# Side-chain variation in a minibinder for a ketosteroid isomerase-related protein

The target was a ketosteroid isomerase-related protein from Actinomycetota.

Target sequence: MPAQTSVEKVRSYYTCVDKGDVPGLLALFAPDAVYHRPGYPPMNGRTELSRFYRGDRVIETGGHTLNSVTADDGGVAVQGTFAGVLKDGCEVSLRFADFFAFTDDGLFARRDTFFFSPMV

Starting binder sequence: SLEEERRHRKILQRLSAEIQRLLVEVKEAGSGSPGNKERIKRLRDLVAQYNHHSYKYIEAIKRNQ

The two are predicted to dock like this:
């Protein structure tokens, strides 16, 4: 089996989410993974993640640009920008950071998101 | 209470400022910088604190409705 690097898996996540490929992006997460982001309670496991990406996520269309990707002992840290259109029709452009931690099997154990703009 | 909501908002503002400063430092130092390991370790901790208080903030908003 070819091994994907942790960075390659993170880049695949953004490709999947930008395409709306929810099954593809969920396959990158461990079954018991946790996603923390501002404005939402912690999302635990693939069922809650699926609910978020299929319905609760307010993005209609858009794309992520990764400006900095750093792998270290803790996982992968990303800084980038997102430009898109929300489900209510509003256009958005924002800077973000993401922090991915991995299981021993190379799946995302945890994703933490931070937004540079006030989101509270 | 409204005071509880305001307290979490102030904490979030303070954490956001420190997180943003560190993110700039990580980017300016470059991906291979040895100092970035410690910066990213601190960032993970601060972002976890931020997201904890963001959750508490949502809870306070719900209680105030």
């Amino acid at each position: 089996m070819p091994a994907q690097t942790s960075v390659e898996k993170v880049r695949s996540y953004y490709t999947c989410v930008d395409k709306g490929d929810v099954p593809g992006l969920l396959a990158l997460f461990a079954p018991d993974a946790v996603y923390h982001r501002p404005g939402y309670p912690p999302m635990n496991g693939r069922t809650e993640l699926s609910r978020f990406y299929r319905g609760d996520r307010v993005i209609e269309t858009g794309g992520h640009t990764l400006n900095s990707v750093t792998a270290d002992d803790g996982g992968v840290a990303v800084q980038g920008t997102f430009a898109g259109v929300l489900k209510d029709g509003c256009e958005v452009s924002l800077r973000f950071a993401d922090f991915f931690a991995f299981t021993d099997d190379g799946l995302f154990a945890r994703r933490d998101t931070f937004f540079f703009s006030p989101m509270v | 209470s409204l005071e509880e909501e305001r307290r979490h908002r102030k904490i979030l503002q303070r954490l956001s400022a420190e997180i943003q400063r560190l993110l700039v430092e990580v980017k300016e130092a470059g991906s291979g910088s040895p100092g970035n390991k410690e910066r990213i370790k601190r960032l993970r901790d601060l972002v976890a604190q931020y997201n904890h208080h963001s959750y508490k903030y949502i809870e306070a908003i719900k209680r105030n409705q």

All structures and binding outcomes described here were computed by a model, and none was measured.

## 1. Ile19→Lys

The mutation Ile19→Lys, in the binder's first helix, was predicted to be very harmful, and the starting design remained the current lead. Isoleucine had rested against the target's Phe114, whereas the lysine mutant could not be placed on the target with confidence. A charged group was probably a poor substitute for hydrocarbon beside this ring.

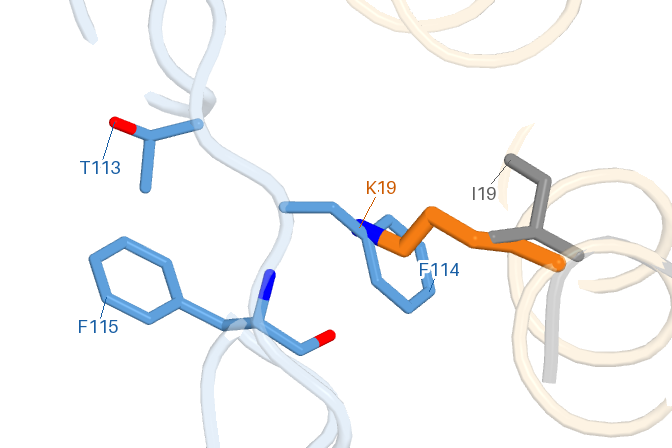
Ile19→Lys overlaid on the earlier design's bound position, with the old side chain gray, the new one orange, and target Thr113, Phe114 and Phe115 blue. Each close-up shows one of several predicted models, with close polar atoms joined by dashes; some don't hold up in repeat predictions, and the text doesn't count them.

## 2. Ile19→Gly

With Ile19→Gly, the binder ranked far worse than the current lead. No reliable bound arrangement emerged. Glycine left no side chain to meet the target's Phe114, and its flexibility may also have loosened the helix.

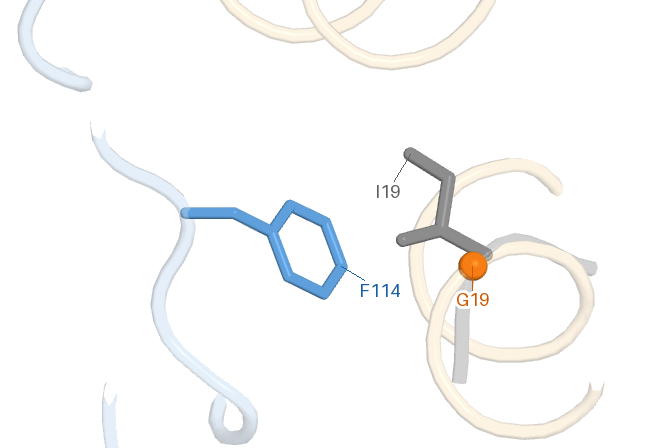
Ile19→Gly beside target Phe114.

## 3. Ile19→Trp

The Ile19→Trp mutant was much less likely to bind, by the model. Its placement was also uncertain, so no new contacts could be assigned. Together, the three substitutions suggested that the space beside the target's Phe114 suited a medium-sized nonpolar side chain, with tryptophan probably too bulky.

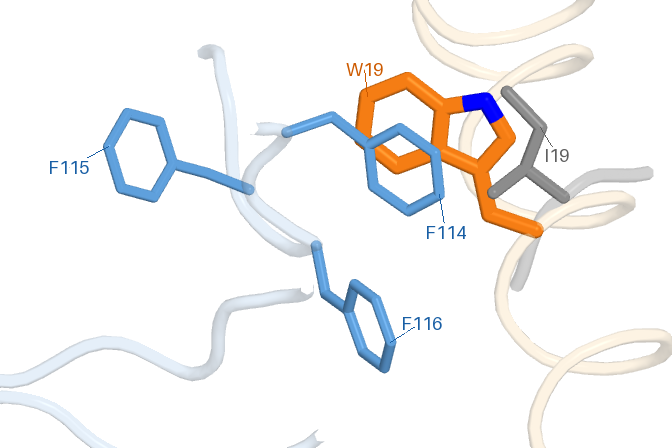
Ile19→Trp with target Phe114, Phe115 and Phe116.

## 4. Arg44→Ser and Asn51→Ser

Arg44→Ser and Asn51→Ser, made together in the second helix, ranked better, and this mutant became the current lead. Arg44 had formed a salt bridge with the target's Asp72, hydrogen-bonded to the backbone of Gly74 and Phe100, and touched Gly74 and Phe99. Ser44 instead hydrogen-bonded to the target's Asp112 and, through its own backbone, to Arg110. Ser51 stayed against the target's His36 and Arg37, but bonded to the backbone of Arg37 where asparagine had used that of Thr113.

The binder also shifted. Its Leu23, Val26 and Lys27 gained contacts with the target's Phe99, Thr70 and Ser68, respectively. Its Gln20 lost a hydrogen bond to the target's Phe116 backbone, while Leu23 left Phe114 and Ile40 left Thr70. The shorter side chains may have allowed a better overall seating, but neither mutation could be credited alone.

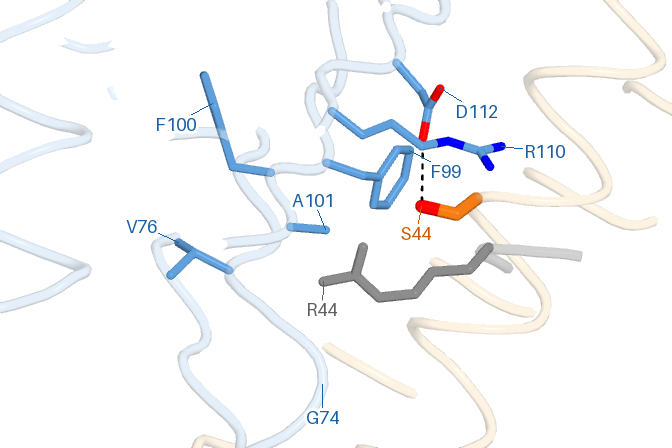
Arg44→Ser among target residues including Gly74, Phe99, Phe100, Arg110 and Asp112.

## 5. Ser16→Asn

In the first helix, Ser16→Asn was predicted to be harmless but no help, and was not kept. Serine had lain against the target's Phe114. Asparagine only grazed that ring, while the binder's Leu23 regained contact with it, possibly in compensation.

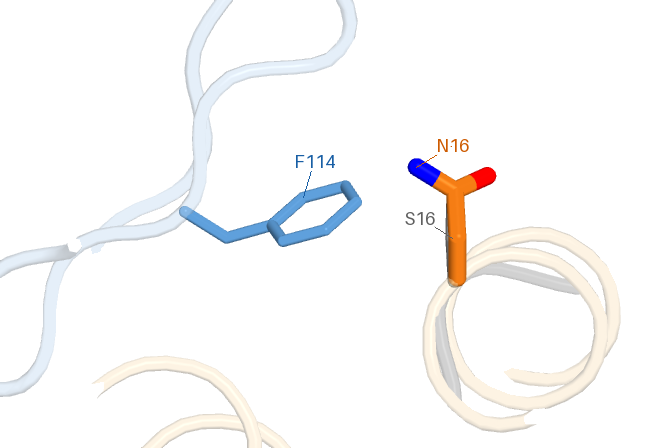
Ser16→Asn next to target Phe114.

## 6. Ser54→Ala

Ser54→Ala, in the second helix, left the ranking about the same, and the current lead stood. Alanine preserved the contact with the target's Pro38 and reached Met119, but lacked serine's hydrogen bond to the Gly39 backbone. The binder's Ser51 also lost its bond to the target's Arg37, while its Arg9 and Gln13 met the target's Val120. Added packing may have offset the lost bonds.

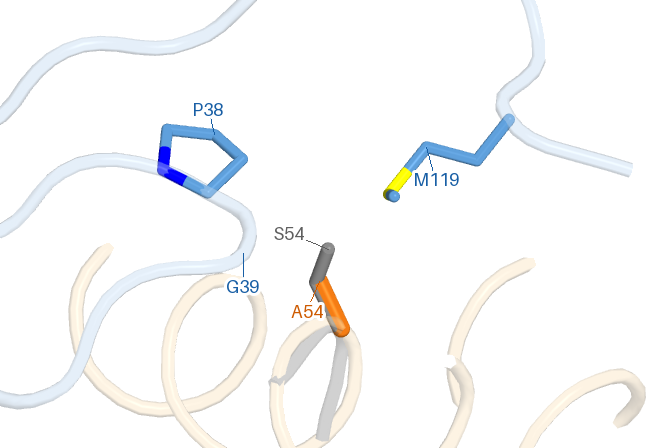
Ser54→Ala with target Pro38, Gly39 and Met119.

## 7. Lys37→Tyr

The Lys37→Tyr mutant, altered early in the second helix, was about as likely to bind as the current lead, by the model, and was set aside. Lysine had touched Asp73 in a target loop. Tyrosine touched both Asp73 and Gly74, and its backbone hydrogen-bonded to Asp72. The binder's Ser51 lost its bond to the target's Arg37, perhaps cancelling any gain.

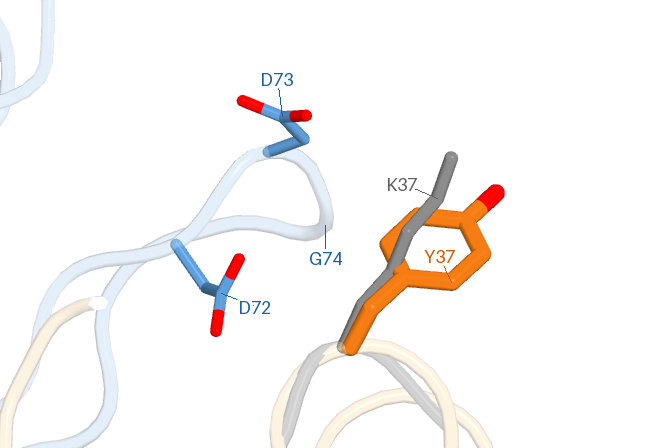
Lys37→Tyr by target Asp72, Asp73 and Gly74.

## 8. Tyr57→Leu

Late in the second helix, Tyr57→Leu was predicted to be helpful, and it joined the two serines in the current lead. Neither the tyrosine nor the leucine made a persistent contact with the target, so the contacts did not explain the gain.

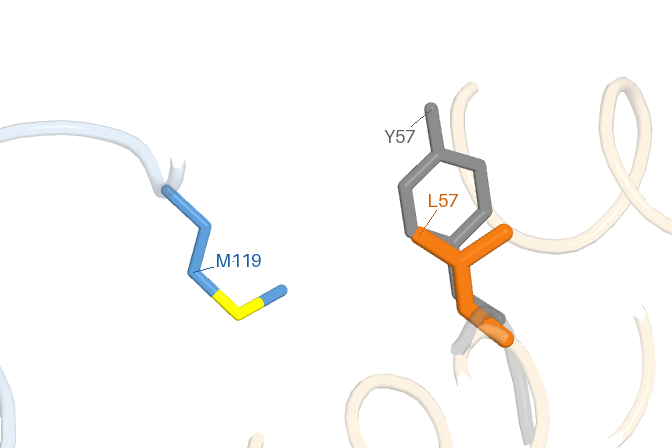
Tyr57→Leu shown with target Met119.

## 9. Leu23→Phe and Tyr55→Trp

Combining Leu23→Phe in the first helix with Tyr55→Trp in the second gave a mutant that ranked far worse, and neither was retained. Leu23 had nestled against the target's Gln79, Ala97, Phe99 and Phe116. Phenylalanine exchanged Ala97 for Val78 and lost the hydrogen bond from its backbone to Gln79. A bond from the binder's Lys37 backbone to the target's Asp72, present in the current lead, also disappeared.

Trp55 met the same target residues as tyrosine had: Gly39, Tyr40 and Pro41. Crowding at position 23 was therefore a plausible cause, although the two mutations were never separated.

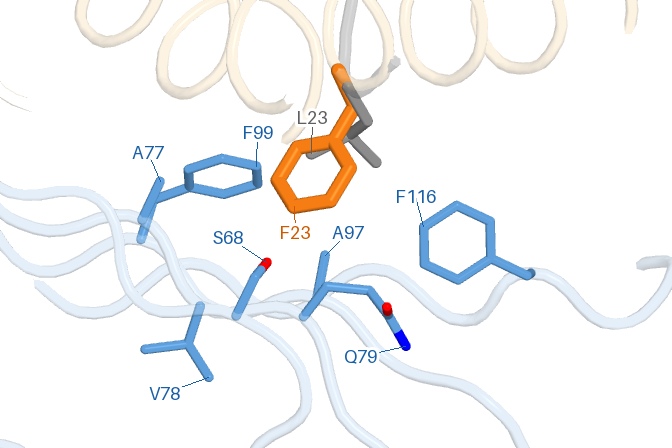
Leu23→Phe among target residues including Val78, Gln79, Ala97, Phe99 and Phe116.

## 10. Gly30→Glu

Gly30→Glu, in the loop between the binder's helices, was predicted to be neutral and was not adopted. Glycine had only brushed the target's Thr70, and glutamate found no lasting partner, which suggested a peripheral position. The binder's Leu23 picked up a contact with the target's Phe114 without evident benefit.

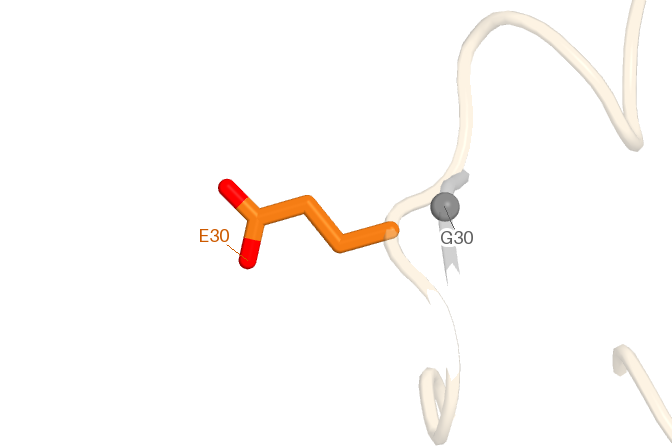
Gly30→Glu, with no target residue near enough to be drawn.

## 11. Lys37→Leu

The ranking hardly moved with Lys37→Leu, so lysine stayed. Leucine leaned on the target's Asp72 and Asp73 in place of the hydrogen bond from lysine's backbone to Asp72. As with tyrosine, the result implied that positive charge was dispensable here despite the acidic neighbors.

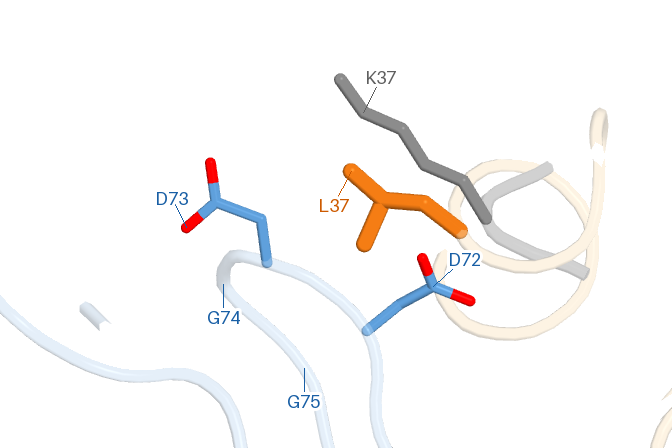
Lys37→Leu alongside target Asp72, Asp73, Gly74 and Gly75.

## 12. Ser33→Ala

The loop mutant Ser33→Ala ranked about level with the current lead and did not replace it. Both residues made only glancing contact with the target's Asp72. A new hydrogen bond joined the backbones of binder Gly32 and target Ala71, but brought no clear advantage.

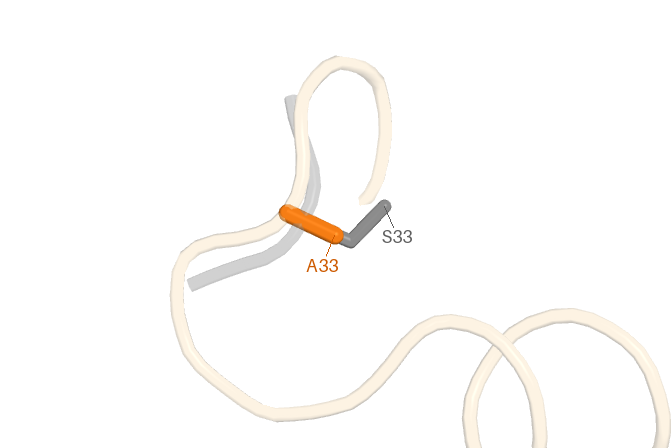
Ser33→Ala, with no target residue within drawing distance.

## 13. Val26→Gly

Val26→Gly, late in the first helix, was predicted to be harmful, and valine was retained. Valine had sat against the target's Thr70, while glycine made no stable contact. Two hydrogen bonds also went, from the binder's Leu23 backbone to target Gln79 and from its Ser31 to the target's Ala71 backbone. Valine probably steadied both the helix and the following loop against the target's sheet.

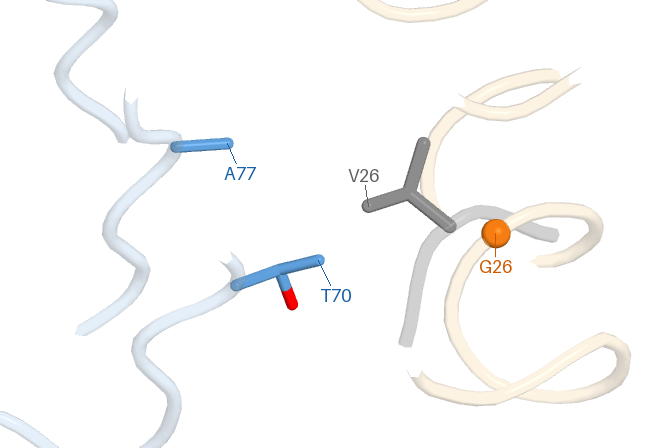
Val26→Gly with target Thr70 and Ala77.

## 14. Val47→Ala

Val47→Ala, midway along the second helix, made the design more likely to bind, by the model, and was carried into the current lead. Valine had contacted the target's Phe99, Asp112, Thr113 and Phe114, of which alanine kept only Phe99. The binder's Leu23 also lost its backbone bond to target Gln79. In return, binder Ile40 reached target Gly75, and the backbones of binder Gly32 and target Ala71 hydrogen-bonded.

Alanine may have relieved a tight fit against the sheet. It also generally suits a helix better than β-branched valine, which could have contributed.

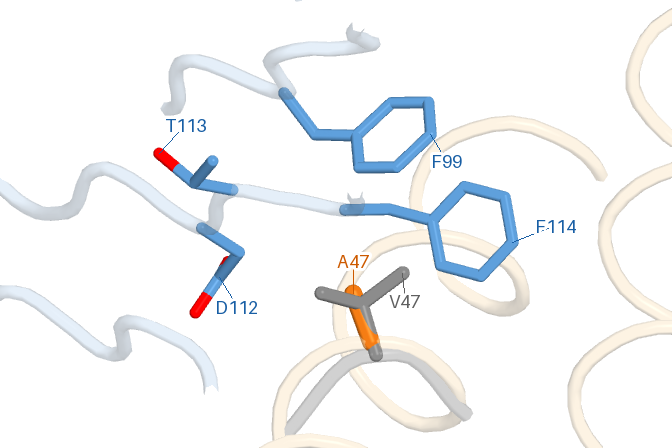
Val47→Ala facing target Phe99, Asp112, Thr113 and Phe114.

## 15. Asn36→Thr

Near the start of the second helix, Asn36→Thr was predicted to make little difference and was left out. Both side chains lay against the target's Asp72. The binder's Lys37 gained packing there too, and its Leu23 recovered the bond to target Gln79, but the Gly32 bond to target Ala71 was lost. These exchanges appeared to balance.

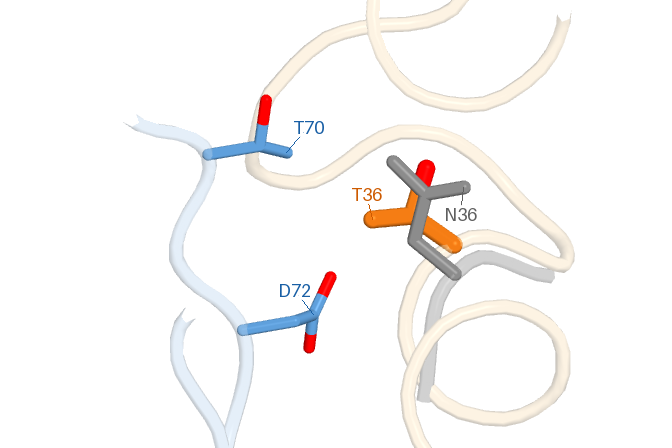
Asn36→Thr near target Thr70 and Asp72.

## 16. Ser51→Leu

The second-helix mutant Ser51→Leu ranked far worse than the current lead and was dropped. Leucine still touched the target's His36, but traded serine's contact and hydrogen bond with Arg37 for contacts with Pro38 and Pro42. The binder's Tyr50 and Ser54 both came away from target Pro38, and its Gln20 from target Phe114.

New contacts from binder Ser31 and Ile40 to target Ala71 and Val76 did not compensate, nor did a hydrogen bond from Tyr55 to the target's Tyr40 backbone. Asparagine and serine at position 51 had each bonded to the target's backbone. Leucine's side chain could not, and probably displaced its neighbors as well.

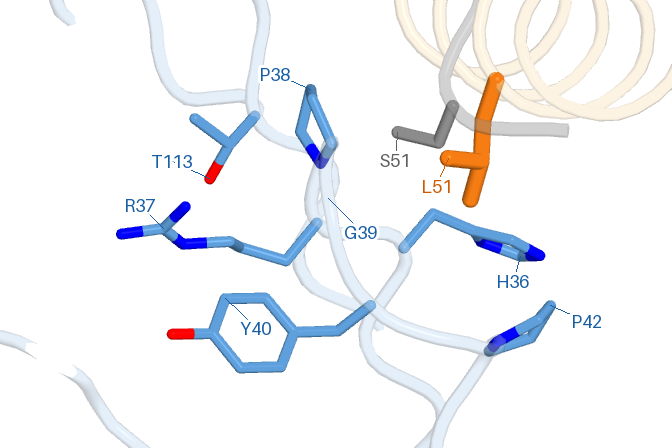
Ser51→Leu among target residues including His36, Arg37, Pro38 and Pro42.

## The final design and what the predictions favored

The best design carried Arg44→Ser, Val47→Ala, Asn51→Ser and Tyr57→Leu. It ranked far better than the start, and its interface was predicted with confidence.

Final binder sequence: SLEEERRHRKILQRLSAEIQRLLVEVKEAGSGSPGNKERIKRLSDLAAQYSHHSYKLIEAIKRNQ

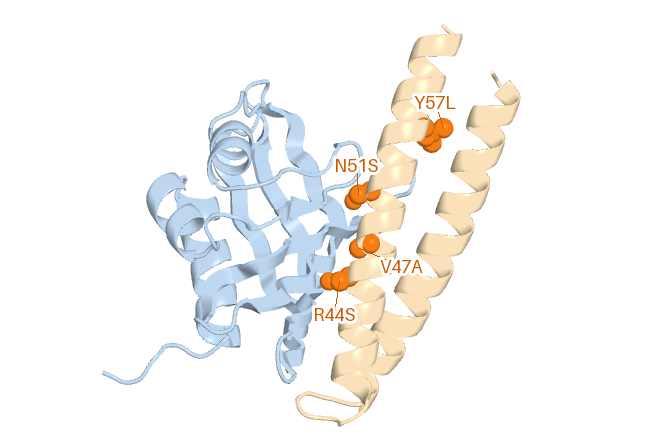
The whole final complex, with the target pale blue, the binder pale orange and the side chains that differ from the start as orange spheres.

The predictions favored medium-sized aliphatic side chains against the target's sheet. In the binder's first helix, Ile19 met the target's Phe114, Leu23 met Ala97, Phe99 and Phe116, and Val26 met Thr70. The binder's Ile40 and Leu43 extended this surface, while its aromatic Tyr50 and Tyr55 covered the target loop from Pro38 to Pro41.

Along the middle of the second helix, the preference was for small residues: alanine at 47, and the jointly introduced serines at 44 and 51, which hydrogen-bonded to the target's Asp112 and Arg37 backbone. Nearby, binder Asp45 formed a salt bridge with target Arg110. Leucine was preferred to tyrosine at 57 for no visible interface reason, and positions 16, 30, 33, 36, 37 and 54 tolerated the substitutions tried.

The predictions argued against lysine, glycine or tryptophan at 19, removal of the side chain at 26, leucine at 51, and enlarging 23 and 55 together. Side chains that fitted the available space appeared to matter more than added contacts.